The target is a fasciclin domain protein from Acetobacteraceae, and the sequence shown may be one domain of it. The binder is a small protein of 71 residues, built around two helices that face the target.

Target sequence: MRFGTIAARLTATIGISLAALAGLASNAQAQNRNCVDTLMGLDGGSRFAGVLALTHVAEDIKGAGYFTIFAPTDAAIGAASFLADRIFPMQSGSQRQPDPVLGPAAVNAHILDGRYTSASLKPGETVTTRTRAGNQITVTNQEGKVTITGYGGATATVVRADIPCANGVIHVIDHVLIRDR

Starting binder sequence: SASEREFLAAYMRYVREEYREQDSYQRELIASVSPGQAERREHARKRLEQFRRLEVLTMARLERLYAEEPD

In silico complex, binder last:
Amino acid sequence: MRFGTIAARLTATIGISLAALAGLASNAQAQNRNCVDTLMGLDGGSRFAGVLALTHVAEDIKGAGYFTIFAPTDAAIGAASFLADRIFPMQSGSQRQPDPVLGPAAVNAHILDGRYTSASLKPGETVTTRTRAGNQITVTNQEGKVTITGYGGATATVVRADIPCANGVIHVIDHVLIRDR
Amino acid sequence: SASEREFLAAYMRYVREEYREQDSYQRELIASVSPGQAERREHARKRLEQFRRLEVLTMARLERLYAEEPD
């Protein structure tokens, strides 16, 4: 009988804490790439990633804080406007310098401060928020389909959600969040 | 081309409207923040100034692209 002497003080708590800490440390090391480096490694997103990496925005989002990046595919950019082609140039062959004014503005129109996963928005929920460019976007979750309605009423669909990075999350989208019509 | 010039003209109009909306938002935020929240007010004031500068630069760049685009 006994007193639970208990074994109840059992250090089981301590053991659990150590195991949990070890697991968290391993996960943190596995996700040591920031969002910029993670984005540069994604196939089919080189035009957006290139402009982000070559402008001051890269330094702005490598630092402290958490970010959400809506990254349009190269196909989405290619289907947009002639202005989108100038803002997000092809990254093959010769290097092309982004526009020093329009490049950062367009990239920042795809970035939110804070980490927002697909789970951050309940099914049926709609949220209006502001990008780093200051413009409003409306994000809607309709039964697992996440859409972003932005400038001029254009709608982008998330085609690959919740790509993790050390300082945030990337969602790949099928349309640019700047005016293309 | 003429269609590209029309696109740029419409784009500049939407950009001006967007900056006007952002300016109004920041001014309302500055007016609504409690006196004890000076840091929030100063942050909104800095954002307002940043967007006013960005508007000038962005419009100048777009106007230059418009002028360079042939009919």

The site on the target mixes greasy and charged surface. Phe82, Leu83, Val101, Leu102 and Ala105 lie on helices and offer hydrophobic contact. Arg130, Gly134, Asn135, Gln136 and Tyr151 lie on strands, and loops add Ser81, Asp99, Arg132, Ala133, Arg179, Asp180 and Arg181. Positive charge is plentiful, with Arg86 on a helix adding more.

In the starting design, helix 1 of the binder runs from Phe82 and Leu83, which Phe7 and Leu8 cover, past Arg179 to Arg130, where Glu21 forms a salt bridge. Helix 2 places Phe51 against Ala133 and Gly134, Leu57 against Val101, Leu62 against Leu102, and Arg61 in a salt bridge with Asp99.

Every structure and every binding effect described here is a computer prediction; none has been measured in a laboratory. Each design below is compared with the working design, meaning the best one so far.

## Positions 14 and 37

Q: The first design carries p.Tyr14Gly + p.Gln37Asp. On helix 1, Tyr14 lies against the target's Tyr151 and Arg179. Gln37, in the loop between the helices, has no steady contact with the target. How does the pair affect predicted binding?

A: This design ranks better than the start, so it becomes the working design. Gly14 keeps only a trace of contact with Tyr151 and Arg179, and Asp37 still touches nothing steadily. The contacts therefore don't explain the gain, and the two mutations can't be separated.

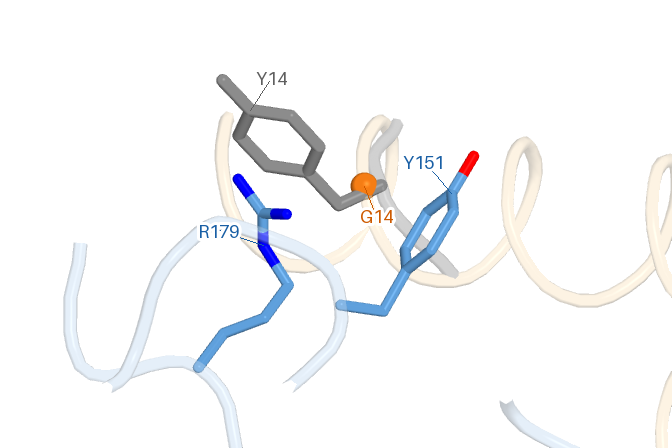
Close-up of p.Tyr14Gly, with the old side chain in gray, the new residue in orange, and the target's Tyr151 and Arg179 in blue. These views use one predicted model apiece and draw its polar contacts as dashes; the text goes by what most predictions agree on, which may be fewer bonds.

## Positions 11, 21 and 25

Q: Next comes p.Tyr11Trp + p.Glu21Phe + p.Tyr25Ile, all on helix 1. Tyr11 touches Leu83 and Arg179, Glu21 forms a salt bridge with Arg130, and Tyr25 rests against Arg130 as well. What becomes of predicted binding when all three give way to greasy residues?

A: The design ranks far worse in silico, and the working design stays. Trp11 turns to Ile87, Leu102, Ala106 and Ile178, Phe21 lies on Arg130 and Gln136, and Ile25 has no steady contact. Glu18 gains contacts with Asn135 and Gln136, but these don't rescue the design. A likely factor is the missing negative charge beside Arg130, though the three mutations came together.

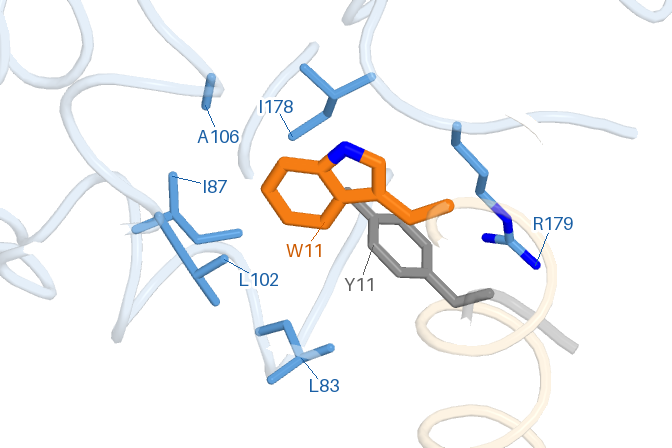
Close-up of p.Tyr11Trp, with the target's Leu83, Ile87, Leu102, Ala106, Ile178 and Arg179.

## Positions 7, 61 and 69

Q: Now consider p.Phe7Asn + p.Arg61His + p.Glu69Asp. Phe7 nestles among Ser81, Phe82, Leu83, Asp180 and Arg181. Arg61, on helix 2, pairs with Asp99 and also touches Val101 and Leu102. Glu69, near the end of the chain, has slight contact with Phe82 and Arg86. Does the interface tolerate the set?

A: It is predicted to bind more weakly, so nothing is carried forward. Asn7 reaches only Phe82. His61 keeps Asp99, now through a hydrogen bond, along with Val101 and Leu102, while Asp69 has no steady contact. The small, polar Asn probably covers the greasy surface less well than Phe, but its share of the loss isn't isolated.

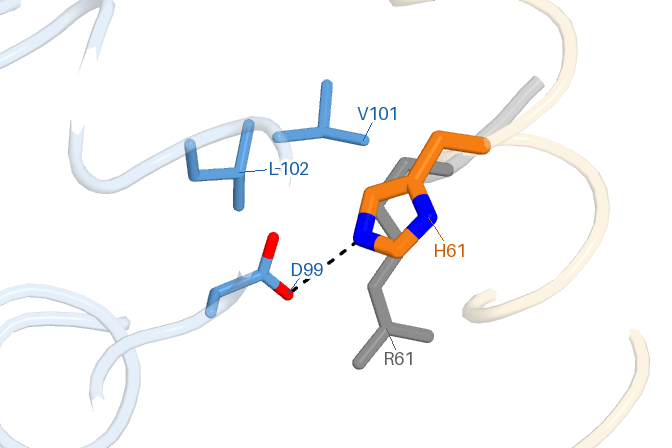
Close-up of p.Arg61His, with the target's Asp99, Val101 and Leu102.

## Positions 4, 18 and 22

Q: This design has p.Glu4Lys + p.Glu18Asp + p.Gln22Asp on helix 1. Glu4 touches Phe82 and Glu18 touches Tyr151. Gln22 lies against Gly134 and hydrogen-bonds to the backbone of Gly134 and Asn135. What do a charge reversal, a shortened acid and a new acid do together?

A: The design outperforms the working design in silico and replaces it. Lys4 still touches Phe82. Asp18 keeps Tyr151 and adds a salt bridge with Arg179, while Asp22 gives up its old partners for a salt bridge with Arg130 and a hydrogen bond to Tyr151. Negative side chains facing arginines are a plausible reason for the gain, although no mutation is tested alone.

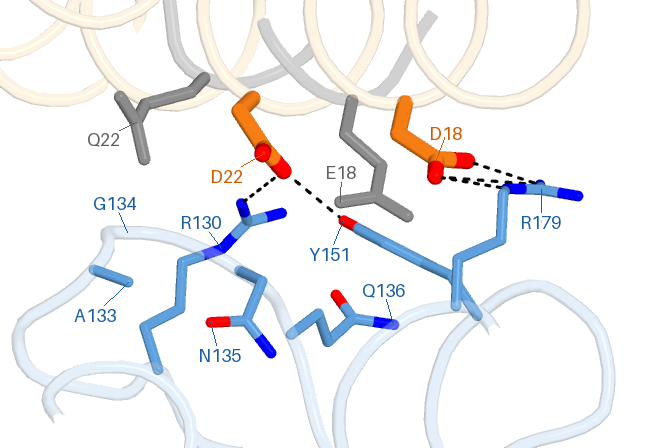
Close-up of p.Gln22Asp and p.Glu18Asp, with the target's Arg130, Ala133, Gly134, Asn135, Gln136, Tyr151 and Arg179.

## Positions 7, 47 and 51

Q: The working design now receives p.Phe7Glu + p.Arg47Gln + p.Phe51Ser. Phe7 still sits among Ser81, Phe82, Leu83, Asp180 and Arg181. On helix 2, Arg47 hydrogen-bonds to the backbone of Arg132, and Phe51 covers Ala133 and Gly134. How does this trio fare?

A: It ranks lower, and the working design is kept. Glu7 touches only Phe82, Gln47 moves to Arg130, and Ser51 leaves just a glancing contact with Arg130 and Gly134. The salt bridge from Glu21 to Arg130 also disappears. Losing two aromatic side chains from the interface probably contributes.

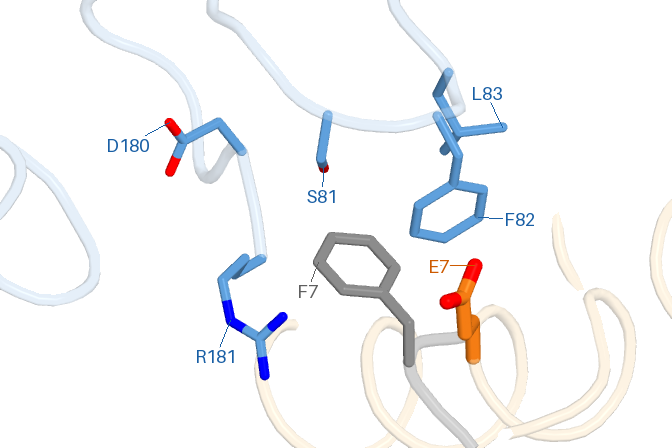
Close-up of p.Phe7Glu, with the target's Ser81, Phe82, Leu83, Asp180 and Arg181.

## Positions 25 and 54

Q: Here the mutations are p.Tyr25Trp + p.Leu54Ser. Tyr25 rests on Arg130, and Leu54 on helix 2 touches Ala105. Does a bigger aromatic ring on one helix, paired with a small polar residue on the other, change the ranking?

A: It does, and the design ranks far worse; the working design stands. Trp25 keeps Arg130 and gains Gln136, including a hydrogen bond, but Ser54 has no steady contact. Glu21 loses its salt bridge with Arg130, and Arg47 ends up near that same positive charge. The lost charge pairing and lost greasy contact may outweigh what Trp gains.

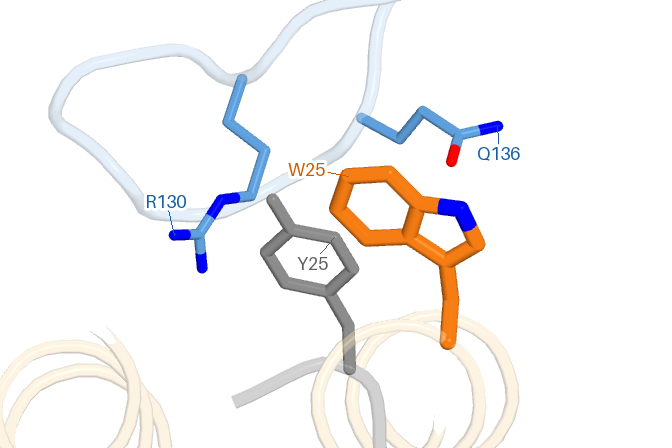
Close-up of p.Tyr25Trp, with the target's Arg130 and Gln136.

## Positions 18, 21 and 54

Q: What follows from p.Asp18Phe + p.Glu21Arg + p.Leu54Tyr? Asp18 touches Tyr151 and forms a salt bridge with Arg179, Glu21 forms one with Arg130, and Leu54 meets Ala105.

A: The set is predicted to be strongly harmful, and it is not carried forward. The binder shifts on the target. Phe18 lies against Asn135 and Tyr151, Arg21 has only marginal contact with Arg130, and Tyr54 has none that is steady. Two acids that faced arginines are gone, one of them replaced by a positive charge, which probably disfavors the original arrangement.

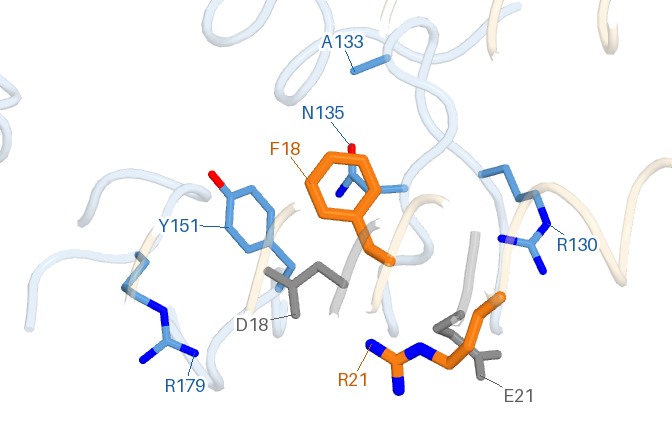
Close-up of p.Asp18Phe and p.Glu21Arg, with the target's Arg130, Ala133, Asn135, Tyr151 and Arg179.

## Positions 15 and 25

Q: Now p.Val15Thr + p.Tyr25Trp. Val15 has only slight contact with Arg179, whereas Tyr25 sits on Arg130. Where does this design land?

A: It underperforms the working design in silico, which therefore remains. Thr15 has the same slight contact as Val15. Trp25 again reaches both Arg130 and Gln136, with a hydrogen bond to Gln136, yet the salt bridges from Glu21 and Asp22 to Arg130 are both lost. That loss of charge pairing is a reasonable suspect.

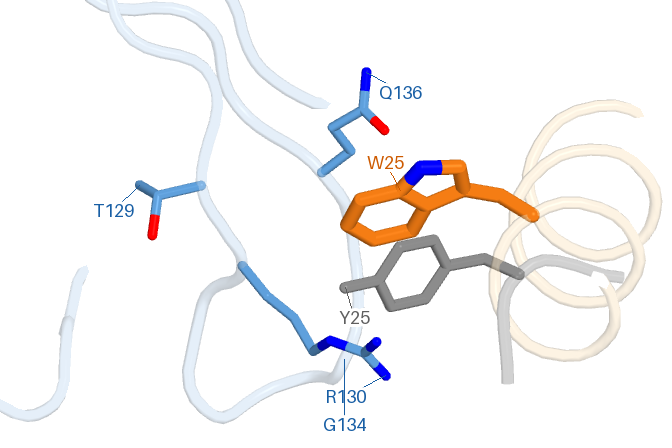
Close-up of p.Tyr25Trp in the design with p.Val15Thr, with the target's Thr129, Arg130, Gly134 and Gln136.

## Positions 4, 11 and 25

Q: The next design has p.Lys4Ile + p.Tyr11Arg + p.Tyr25Trp. Lys4 touches Phe82. Tyr11 contacts Leu83 and Arg179 and hydrogen-bonds to the backbone of Arg179, and Tyr25 covers Arg130. Can helix 1 take all three?

A: The prediction says no: the design ranks far worse, and the working design is unchanged. The model doesn't settle on a trustworthy way for this binder to sit, so no new contacts can be read. Arg11 would bring positive charge towards Arg179, which may be unfavorable, but the mutations can't be told apart.

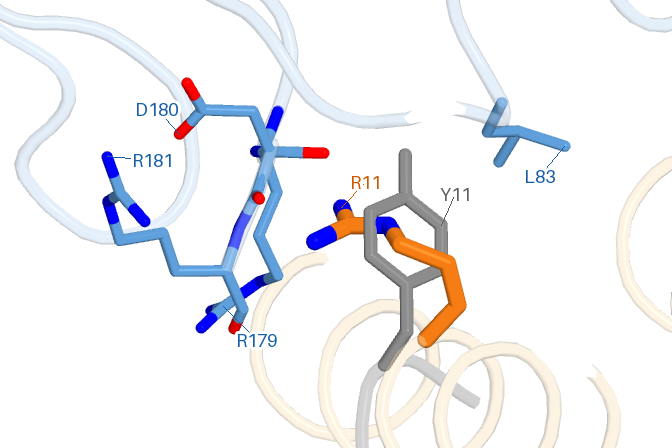
Close-up of p.Tyr11Arg, with the target's Leu83, Arg179, Asp180 and Arg181.

## Positions 43 and 44

Q: Consider p.His43Thr + p.Ala44Leu, near the start of helix 2. Neither His43 nor Ala44 has steady contact with the target. Is there an effect on predicted binding?

A: The pair is predicted to be harmless, ranking about level with the working design, which is retained. Thr43 and Leu44 also stay clear of the target. Elsewhere, Arg47 loses its hydrogen bond to the backbone of Arg132, while the backbone of Gly14 gains one to Arg179. Mutations away from the interface would be expected to matter little.

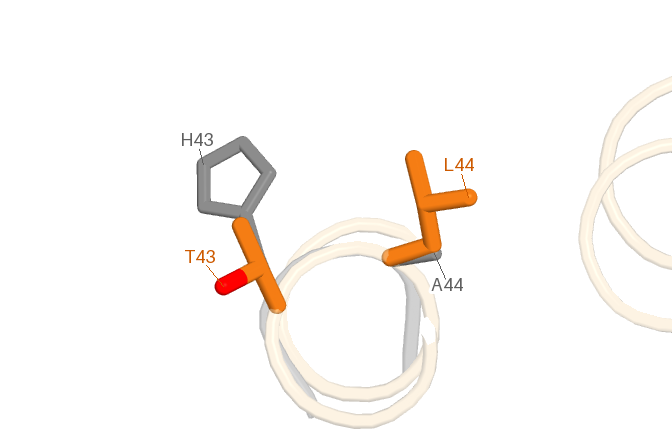
Close-up of p.His43Thr and p.Ala44Leu, with no target residue close enough to be drawn.

## Positions 25, 51 and 62

Q: This time the mutations are p.Tyr25Glu + p.Phe51Ile + p.Leu62Phe. Tyr25 touches Arg130, Phe51 covers Ala133 and Gly134, and Leu62 meets Leu102. One residue gains charge, one loses its ring and one gains a ring. What is the result?

A: The design ranks far worse, leaving the working design in place. The binder shifts, and none of the three new residues makes steady contact. Glu21 also loses its salt bridge with Arg130. Glu25 might have been expected to suit Arg130, but it doesn't engage it here. The changes in size at positions 51 and 62 may upset the fit, though the blame can't be divided.

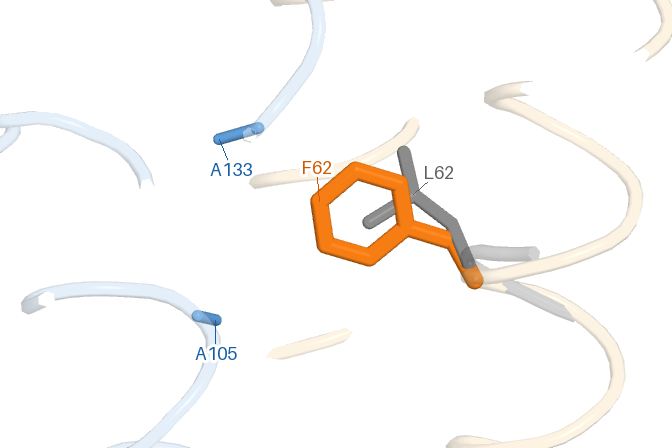
Close-up of p.Leu62Phe, with the old binder laid onto the new pose and the target's Ala105 and Ala133.

## Positions 25 and 64

Q: Next is p.Tyr25Trp + p.Arg64Glu. Tyr25 sits on Arg130, while Arg64, on helix 2, has no steady contact with the target. How does the design compare?

A: It ranks worse, so the working design continues. Trp25 now touches Gln136 rather than Arg130, and Glu64 still makes no steady contact. The salt bridge from Glu21 to Arg130 is lost, as is the hydrogen bond from Arg47 to the backbone of Arg132. Since residue 64 doesn't touch the target, Trp25 is the likelier source of trouble, but this is not proof.

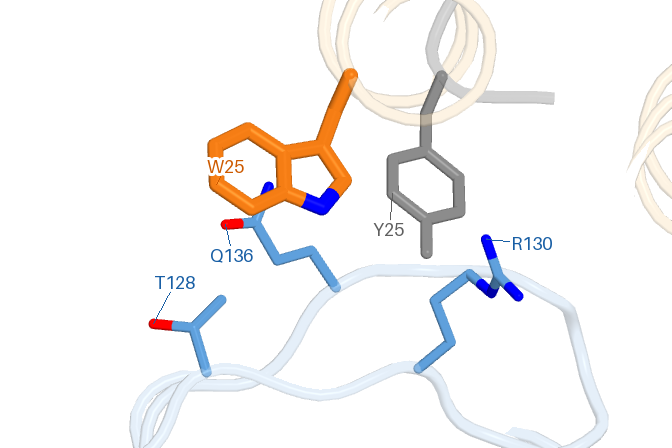
Close-up of p.Tyr25Trp in the design with p.Arg64Glu, with the target's Thr128, Arg130 and Gln136.

## Positions 47 and 51

Q: On helix 2, p.Arg47Phe + p.Phe51Tyr is tried. Arg47 hydrogen-bonds to the backbone of Arg132, and Phe51 rests on Ala133 and Gly134. Is an extra aromatic residue useful here?

A: The design is predicted to bind more weakly, and the working design is kept. Phe47 lies against Arg130 and Gly134, and Tyr51 holds on to Ala133 and Gly134. Meanwhile, Glu21 and Asp22 both lose their salt bridges with Arg130. The new greasy contact probably doesn't repay those lost charge pairs.

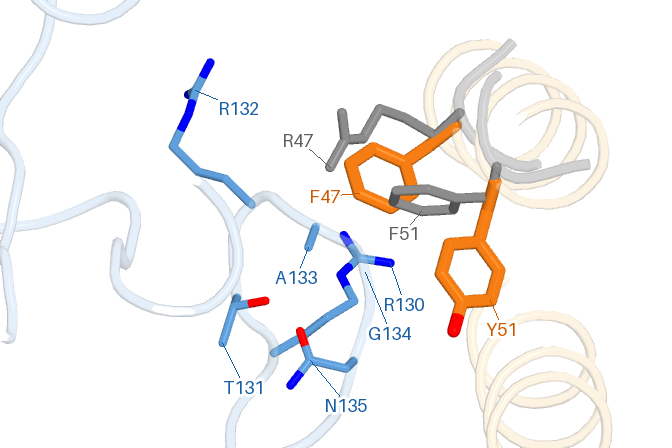
Close-up of p.Phe51Tyr and p.Arg47Phe, with the target's Arg130, Thr131, Arg132, Ala133, Gly134 and Asn135.

## Positions 7 and 11

Q: Now p.Phe7Tyr + p.Tyr11Lys. Phe7 contacts Ser81, Phe82, Leu83, Asp180 and Arg181. Tyr11 touches Leu83 and Arg179 and hydrogen-bonds to the backbone of Arg179. How does this pair perform?

A: It ranks lower than the working design, which stays as it is. Tyr7 gains a hydrogen bond to Ser81 and keeps Phe82 and Leu83, but loses Asp180 and Arg181. Lys11 retains every contact listed for Tyr11, so contacts alone don't explain a penalty there. Its positive charge near Arg179 is one possible cost.

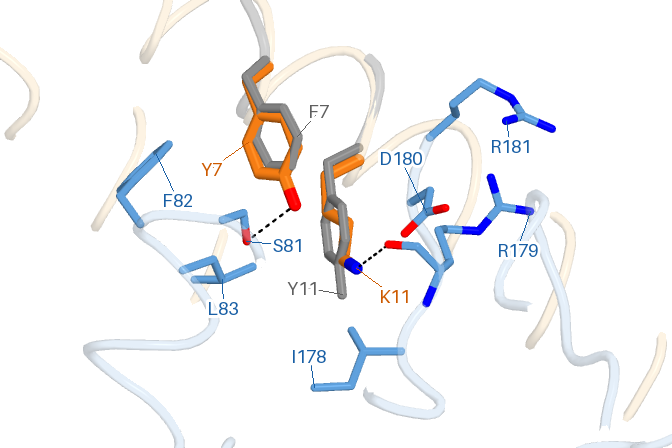
Close-up of p.Phe7Tyr and p.Tyr11Lys, with the target's Ser81, Phe82, Leu83, Ile178, Arg179, Asp180 and Arg181.

## Positions 4, 21 and 22

Q: The mutations here are p.Lys4Ile + p.Glu21Tyr + p.Asp22Trp. Lys4 touches Phe82, Glu21 forms a salt bridge with Arg130, and Asp22 does the same while also hydrogen-bonding to Tyr151. What happens when all three charges go?

A: This design ranks far worse, and the working design holds. The binder adopts a different pose, in which Ile4 meets Leu83 and Asp180, Tyr21 has no steady contact, and Trp22 only grazes Thr5. Removing both acids that pair with Arg130 probably makes the original site less favorable in the model.

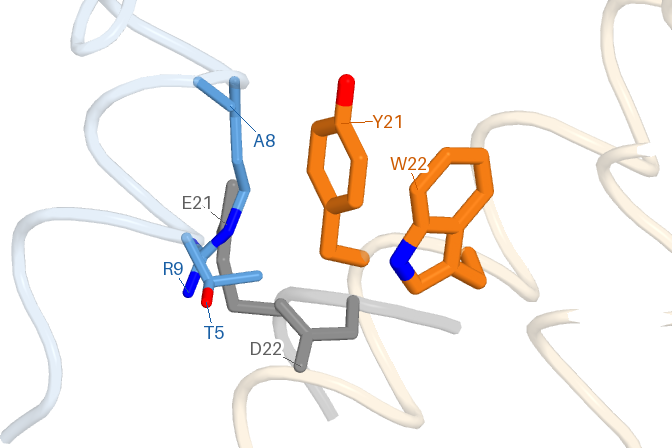
Close-up of p.Asp22Trp and p.Glu21Tyr, with the old binder laid onto the new pose and the target's Thr5, Ala8 and Arg9.

## What this target wants from a binder

The best design overall is the one that adds p.Glu4Lys + p.Glu18Asp + p.Gln22Asp to p.Tyr14Gly + p.Gln37Asp. It is predicted to bind more tightly than the start.

Final binder sequence: SASKREFLAAYMRGVREDYREDDSYQRELIASVSPGDAERREHARKRLEQFRRLEVLTMARLERLYAEEPD

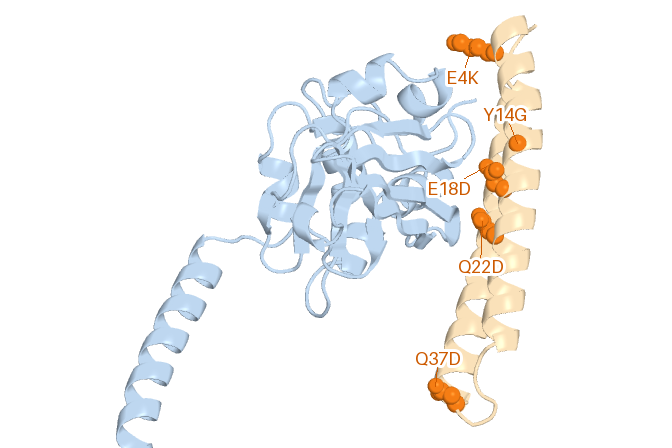
The whole final complex, with the target in pale blue, the binder in pale orange, and the side chains that differ from the start as orange spheres.

The predictions favor acids on helix 1 facing the target's arginines. Glu21 and Asp22 pair with Arg130, and Asp18 pairs with Arg179. Every design that replaces Glu21, or puts an aromatic residue at 18 or 22, ranks far worse, though always alongside other mutations.

They also favor aromatic residues at three positions. Phe7 covers the patch around Phe82 and Leu83, and Asn, Glu and Tyr there all appear in weaker-ranked designs. Phe51 covers Ala133 and Gly134, and Ser, Ile and Tyr fare no better. Tyr25 rests on Arg130, and Trp, Ile and Glu all occur in designs that rank lower. Trp25 does so with several different partners, often making new contacts while the nearby salt bridges vanish. Tyr11 looks worth keeping too, since Trp, Arg and Lys each come with a drop in rank.

On helix 2, medium-sized greasy residues appear to fit: Leu54 against Ala105 and Leu62 against Leu102. Leu57, against Val101, is never varied, and neither is Leu8 on helix 1. Arg61 pairs with Asp99, and its one replacement, His, belongs to a lower-ranked design. Arg47 is less clear, because its hydrogen bond is also missing from a design that ranks level.

Some positions leave more freedom or more doubt. Lys4 is accepted as part of an improved set, while Ile4 appears only in designs that rank far worse. Positions 43 and 44 seem tolerant. Gly14 and Asp37 arrive with a gain that their contacts don't explain.

What the predictions disfavor is swapping the acids near Arg130 and Arg179 for greasy or positive residues, trimming the aromatic residues that cover the hydrophobic patches, and counting on a larger side chain with more contacts to improve the predicted binding. Because most mutations were tested in groups, these are leanings to test one at a time, not settled rules.